Reshaping a nanobody against an ABM domain protein

A phenylalanine projecting from a helix marked the binding site on the target, an ABM domain-containing protein from Actinomycetes. All structures here were predicted, and the changes in binding were computed from them rather than measured.

Target: MTAIRSHHYRVSPEKFDEFSTRRAAVIDAVRAKHPALTATRLARLEDGSYSDVWVWESAEQMGAALADLPNTPEAFAAMSMADGNVALNGTVLQER

Starting nanobody: EVQLVESGGGLVQAGGSLRLSCVASGIDFSKTAFAWYRQPPGNERDWVATINGDKTYYADSVKGRFTVSRDNAKNTLYLQMNSLEPEDTATYYCWDFDDQIWGQGTLVTVSS

This is the structural model for those sequences.
Amino acid sequence: MTAIRSHHYRVSPEKFDEFSTRRAAVIDAVRAKHPALTATRLARLEDGSYSDVWVWESAEQMGAALADLPNTPEAFAAMSMADGNVALNGTVLQER
Amino acid sequence: EVQLVESGGGLVQAGGSLRLSCVASGIDFSKTAFAWYRQPPGNERDWVATINGDKTYYADSVKGRFTVSRDNAKNTLYLQMNSLEPEDTATYYCWDFDDQIWGQGTLVTVSS
Repeated sequence: MTAIRSHHYRVSPEKFDEFSTRRAAVIDAVRAKHPALTATRLARLEDGSYSDVWVWESAEQMGAALADLPNTPEAFAAMSMADGNVALNGTVLQER
Repeated sequence: EVQLVESGGGLVQAGGSLRLSCVASGIDFSKTAFAWYRQPPGNERDWVATINGDKTYYADSVKGRFTVSRDNAKNTLYLQMNSLEPEDTATYYCWDFDDQIWGQGTLVTVSS
């Protein structure tokens, strides 16, 4: 079943362009090793924080990628710019 | 309670060496991935190095000069810094990947 990891975090407005560049590098590095990452969606919420949803082919493939994430130096460079990150794993129940 | 305490910072001349330590408590140290970050005066925090098990990764600016290591018996993370340059002047922080916890930092000043 399709799985997601939903992140919520803050990035200061003056840092966002650099953060967006680093985030793209993380996505590229993760997909190179874990092609089960099918989509990502980054949205700015009304309070200025961000919702960042990553979509995976399965929970098992997502779990393998998460266990491998400490081996992805791009992730560490991006994480320095995001504050208050909260993440939850989920299963897609419906898509219309 | 997870705590990280950095030490070993100080003043060193360019070309010199320094070893930083980060003592961790309240975690399963051997299974945790750690990173070193640095924040130059008036600038943003930058990633320096990561260690996960036996695997190590370095920012391009420090490759060949810095070595990250760990002593699981002492719950201690190390950063050996060689061939130091004035641009390495910063407060150095250790970071626990699993718990998302920072240490208080230790200041390194490299004089020319």

That phenylalanine, target F76, lay among binder residues A35, Y37, W47, T50, W95 and F97, while CDR1 and CDR2 met the neighbouring target loop at P70, N71 and P73. Numbering runs sequentially along each chain, without an antibody scheme. Each mutant was made from, and compared with, the template, meaning the best nanobody so far.

The first mutant combined K55G, Y57N and D98L. In CDR2, K55 had grazed target N71 and Y57 had covered N71 and P73, while D98 in CDR3 had no lasting partner. The predicted effect on binding was a large reduction. No reliable complex emerged, so the cause could not be traced.

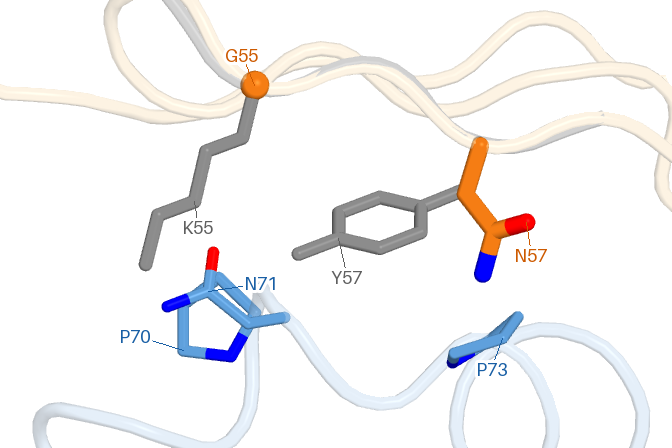
Y57N and K55G overlaid on the template near target P70, N71 and P73, with old side chains gray, new ones orange and target residues blue. Only one of the repeated predictions is pictured each time, with dashes for its possible hydrogen bonds; the description keeps to bonds found in a majority of the models.

Next, Y57F and F97H were examined. Y57 had rested on target N71 and P73, and F97 in CDR3 on L69, P70, F76 and M79. Predicted binding was essentially unaffected, and the template stayed. F57 kept the same partners, suggesting that the hydroxyl was dispensable. The smaller, more polar H97 held only P70 and F76, while the backbone of binder W47 gained a possibly compensating hydrogen bond to target S80.

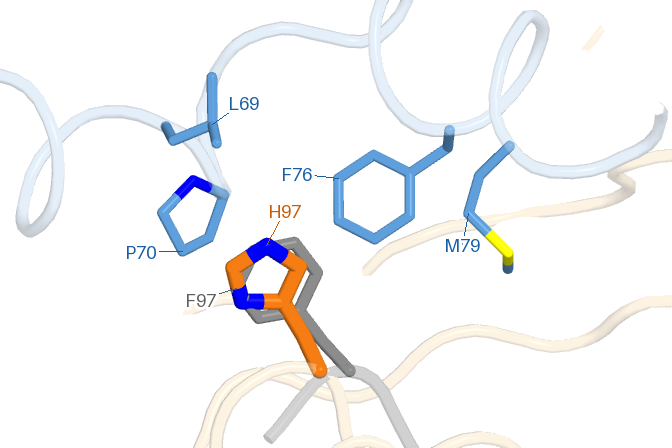
F97H beside target L69, P70, F76 and M79.

T50L, N52I and Y57M all fell in CDR2. T50 had touched target F76, N52 had met P70 and hydrogen-bonded to N71, and Y57 had lain on the same loop. The expected effect on affinity was strongly detrimental. The binder could not be placed with confidence. Isoleucine cannot replace asparagine's side-chain hydrogen bond, which may have contributed.

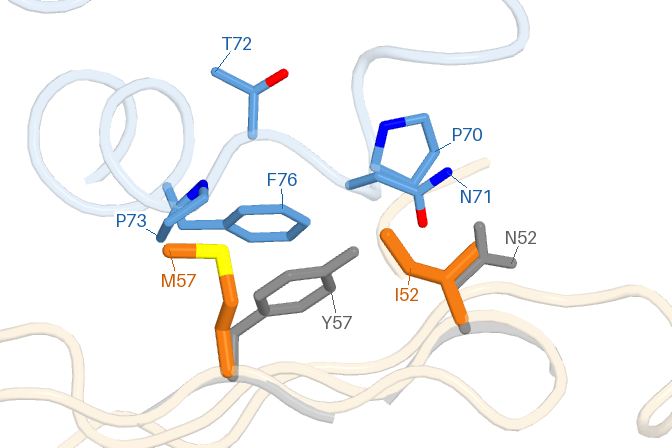
Y57M and N52I overlaid on the template near target P70, N71, T72, P73 and F76.

K31T altered a CDR1 residue with no settled contact, and Y57N replaced the ring over target N71 and P73. Once both were introduced, the nanobody became a weaker binder in the prediction. T31 remained unengaged and N57 reached only P73, so reduced coverage of the loop was the likelier cause.

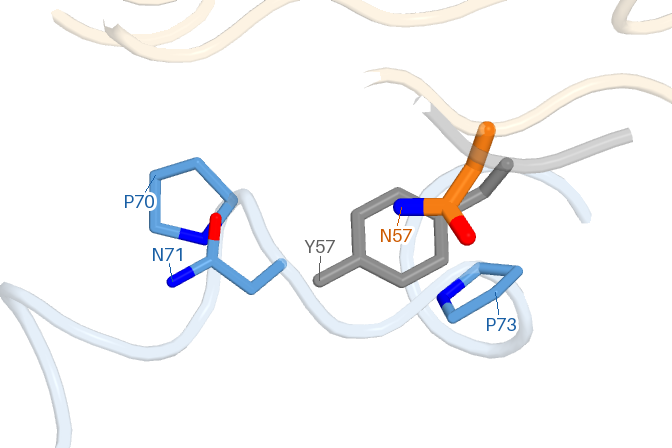
Y57N beside target P70, N71 and P73.

Y57R and F97Y changed the ring on the target loop and the ring against target L69, P70, F76 and M79. I'd call the pair a heavy loser for predicted binding. No dependable arrangement was found. Burying a hydroxyl among nonpolar side chains is costly, which made Y97 a plausible suspect.

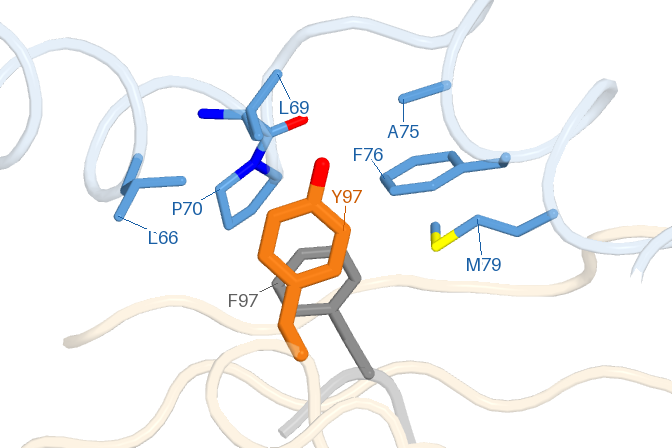
F97Y beside target L66, L69, P70, A75, F76 and M79.

T50Y, K55M and F97I came together. T50 and F97 had both contacted target F76, and K55 had brushed N71. Judged against the template, the computed effect on binding was a steep reduction. The geometry was left uncertain, though a bulky residue at 50 and a branched one at 97 may have spoiled the fit around F76.

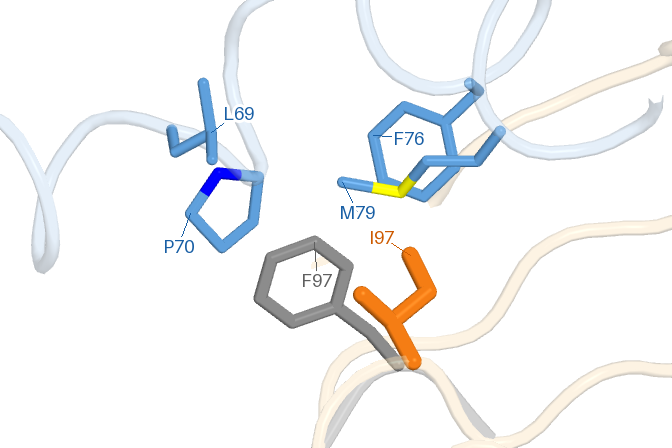
F97I overlaid on the template near target L69, P70, F76 and M79.

Another mutant carried N52I, W95V and F97W. N52 had bonded to target N71, while W95 and F97 in CDR3 had shared F76 and M79. Modelled binding was greatly diminished, with no convincing complex. Shrinking one aromatic residue and enlarging its neighbour need not preserve the surface they formed together.

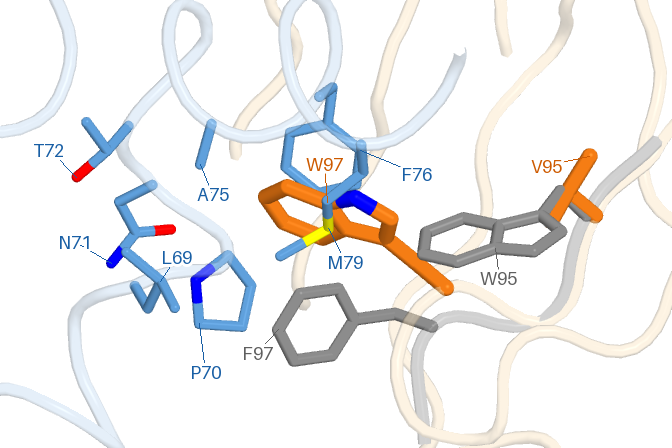
F97W and W95V overlaid on the template near target L69, P70, N71, T72, A75, F76 and M79.

Y57G removed the side chain over target N71 and P73, and F97Y added a hydroxyl to the ring beside target F76. The expected effect on affinity was severely detrimental. No trustworthy structure resulted. Suspicion again fell on Y97, although it was never tested alone.

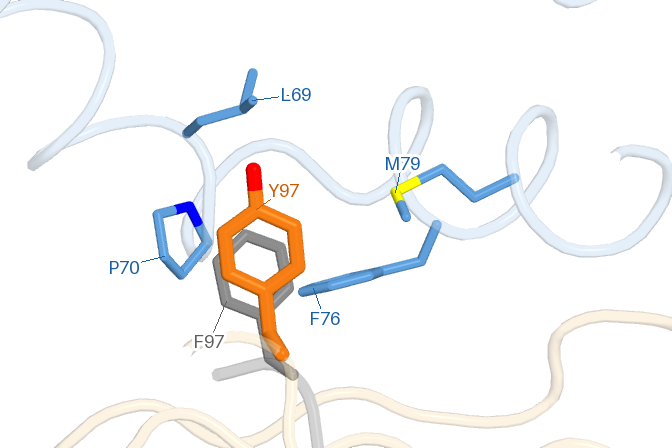
F97Y beside target L69, P70, F76 and M79.

A33G trimmed a CDR1 methyl group that had rested on target P70, and Y57R replaced the ring on N71 and P73. With these in place, the nanobody became a tighter predicted binder, and this mutant became the template. G33 only skimmed P70, while R57 hydrogen-bonded to the backbone of N71 and lay against P73 and F76.

The binder also shifted. Its R45 formed a salt bridge with target D83, its T50 reached P70, and its D98 backbone bonded to target R5. In exchange, binder A35 and W95 left F76, and W47 left P73. Glycine may have allowed the shift while arginine's long side chain secured the loop, but neither could be credited alone.

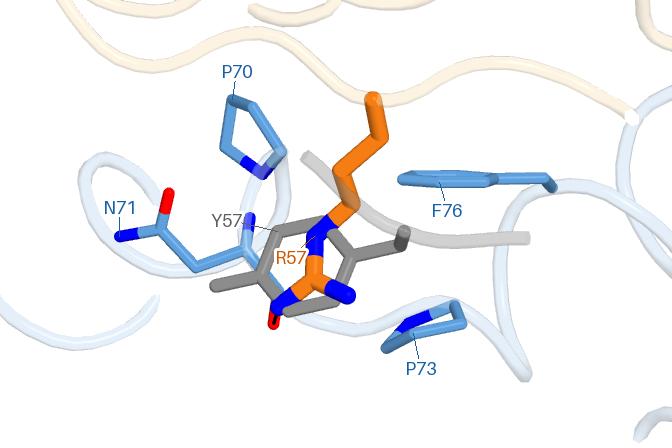
Y57R beside target P70, N71, P73 and F76.

G33L and F97A were made on this template, where G33 had skimmed target P70 and F97 had met L69, P70, F76 and M79. I'd call them a loser for computed binding, by a wide margin. No placement was reliable. Leucine may have crowded P70, and alanine could hardly fill the space of a ring.

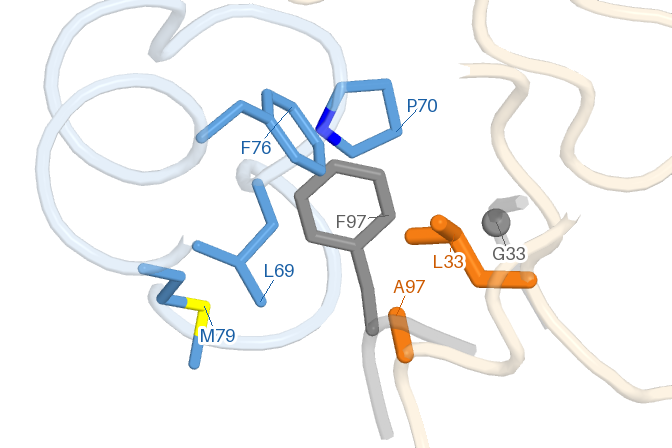
F97A and G33L beside target L69, P70, F76 and M79.

G33T, T50S and F97L changed residues bordering target P70, with T50 and F97 also touching F76. The predicted effect on binding was a large reduction, and no clear binding mode remained. Leucine kept position 97 hydrophobic, so a flat ring may have mattered, though either accompanying substitution could have been responsible.

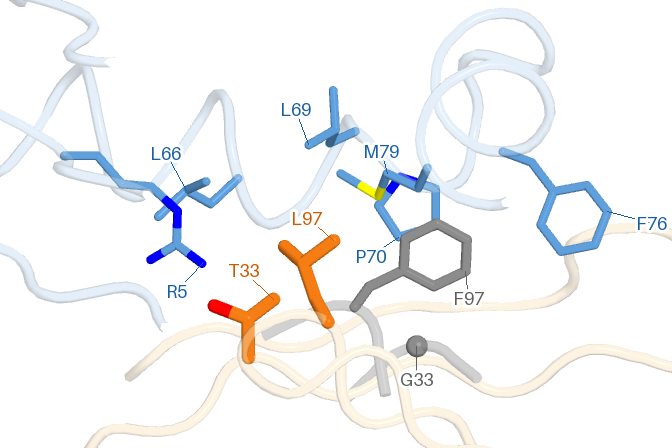
F97L and G33T beside target R5, L66, L69, P70, F76 and M79.

G33Y, T50E and N52R were examined together. All the old residues had adjoined target P70, with T50 also on F76 and N52 bonded to N71. Predicted binding was sharply diminished. The complex was too uncertain to read, but bulk and charge probably suited this close, largely nonpolar spot poorly.

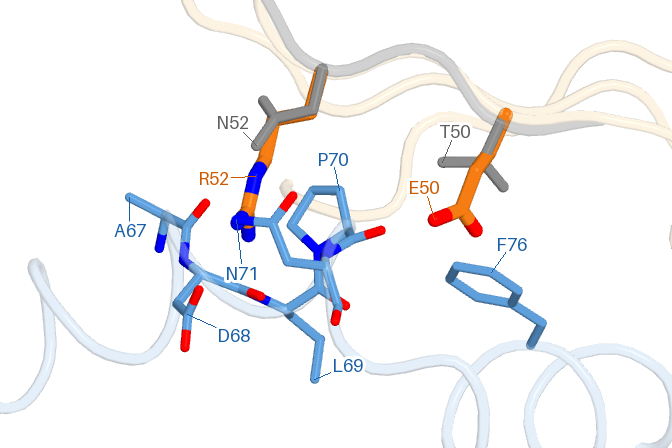
N52R and T50E overlaid on the template near target A67, D68, L69, P70, N71 and F76.

R57N came with D98L and Q100A in CDR3. R57 had engaged target N71, P73 and F76, D98 had bonded to R5 through its backbone, and Q100 had hovered near R5, H7, L69, M79, N85 and A87. The expected effect on affinity was beneficial, and all three substitutions entered the template.

L98 kept the backbone bond and added contact with target L66, A100 settled against H7, and binder W102 gained a hydrogen bond to N85. Meanwhile N57 had no lasting partner, and F97 lost M79. Better nonpolar packing by CDR3 probably outweighed those losses. N57 and L98 had also appeared in the first mutant, so their value seemed to depend on the surrounding sequence.

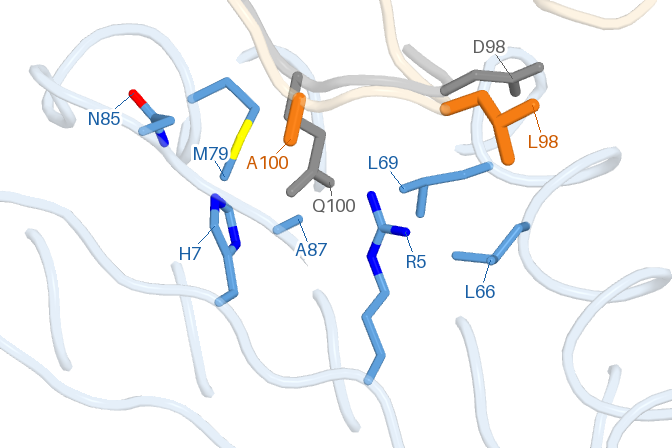
Q100A and D98L beside target R5, H7, L66, L69, M79, N85 and A87.

T50W, W95N and L98Y followed. T50 had touched target P70 and F76, W95 had touched M79 and N85, and L98 had engaged R5 and L66. Once they were introduced, the nanobody became a far weaker binder in the model. It shifted, with W50 keeping P70 and F76, and Y98 meeting P70 and bonding to L66 and N85. However, N95 made no stable contact, and binder Y37 lost its hydrogen bond to the F76 backbone. The new bonds apparently could not repay the disturbed core.

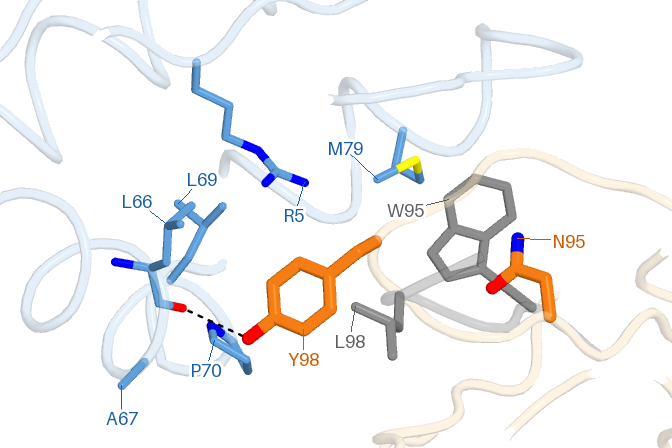
L98Y and W95N near target R5, L66, A67, L69, P70 and M79, with the template overlaid on the mutant's pose.

F97K, L98V and D99N changed consecutive CDR3 residues. F97 and L98 had bonded to target R5 through their backbones and together covered L66, L69, P70 and F76, while D99 had grazed R5 and A87. I'd call this set a major loser for predicted binding. It gave no credible complex, perhaps because lysine brought a charge into a hydrophobic patch.

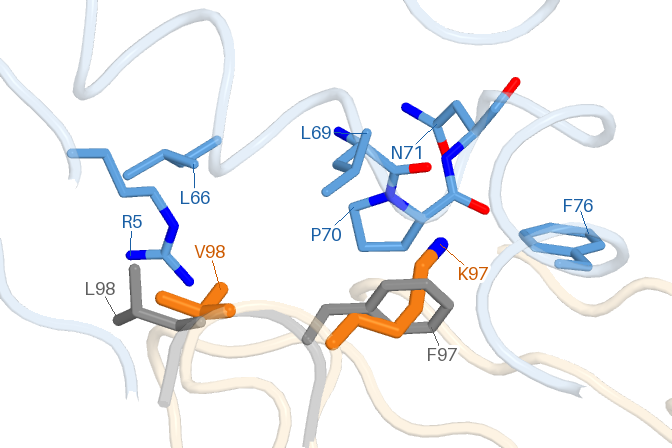
F97K and L98V overlaid on the template near target R5, L66, L69, P70, N71 and F76.

K55E and D99M altered the rim, where K55 had brushed target N71 and D99 had brushed R5 and A87. The computed effect on binding was a reduction. E55 had no regular partner, M99 stayed marginal, and binder E44 gained a salt bridge with target R22. These contacts did not explain the decline.

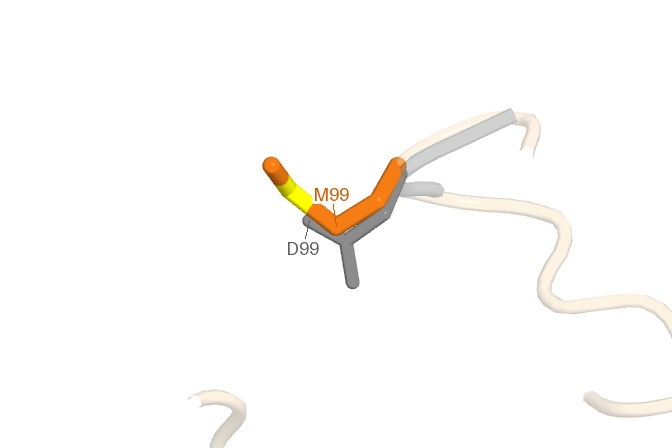
D99M, with no target residue close enough to draw.

G33I, F97W and A100L were then examined. G33 had skimmed target P70, F97 had engaged R5, L69, P70 and F76, and A100 had rested on H7. Predicted binding was greatly diminished. I33 pressed on P70, W97 gained A75 and M79 but lost R5 and L69, and L100 added N85. Despite new polar contacts from the framework, binder T50 lost F76 and N52 lost P70, suggesting that the added bulk displaced existing packing.

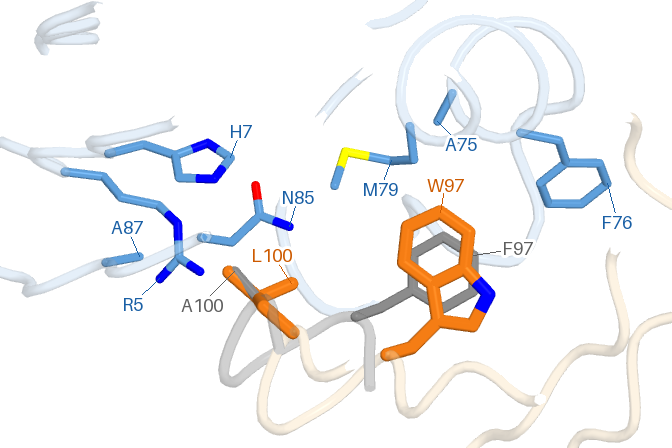
F97W and A100L beside target R5, H7, A75, F76, M79, N85 and A87.

The best design overall carried A33G, Y57N, D98L and Q100A. It had a confidently modelled interface and was predicted to bind far better than the starting nanobody.

Final nanobody: EVQLVESGGGLVQAGGSLRLSCVASGIDFSKTGFAWYRQPPGNERDWVATINGDKTNYADSVKGRFTVSRDNAKNTLYLQMNSLEPEDTATYYCWDFLDAIWGQGTLVTVSS

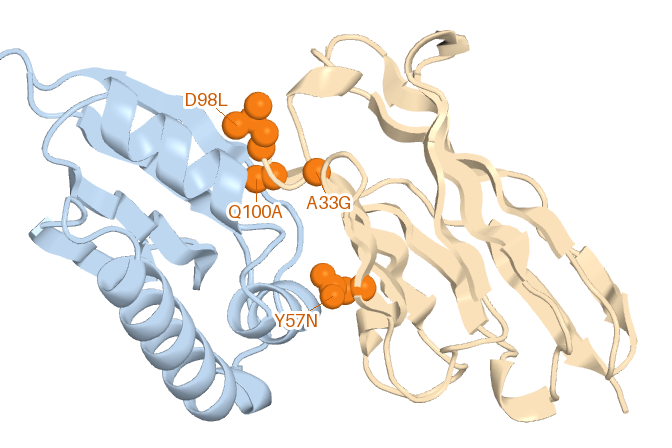
The whole final complex, with the target pale blue, the binder pale orange and side chains differing from the start as orange spheres.

The predictions favored a binder that surrounded target F76 with Y37, W47, T50 and F97, and covered M79 with W95 and W102. Polar contacts framed this core: binder Y37 to the F76 backbone, N52 to N71, R45 to D83, W102 to N85, and the backbone at 97 and 98 to R5. They also favored glycine at 33, leucine at 98 against target L66 and alanine at 100 against H7, although each arrived with other substitutions. Contact from position 57 appeared useful at first but dispensable once CDR3 had changed.

The predictions disfavored mutants with bulk at 33 or 50, or without N52 or W95. At 97, phenylalanine was the safest choice and only histidine appeared in a tolerated mutant. Because substitutions came in groups, these remained inferences, but together they pointed to small residues near target P70, a preserved aromatic core and compact nonpolar packing from CDR3.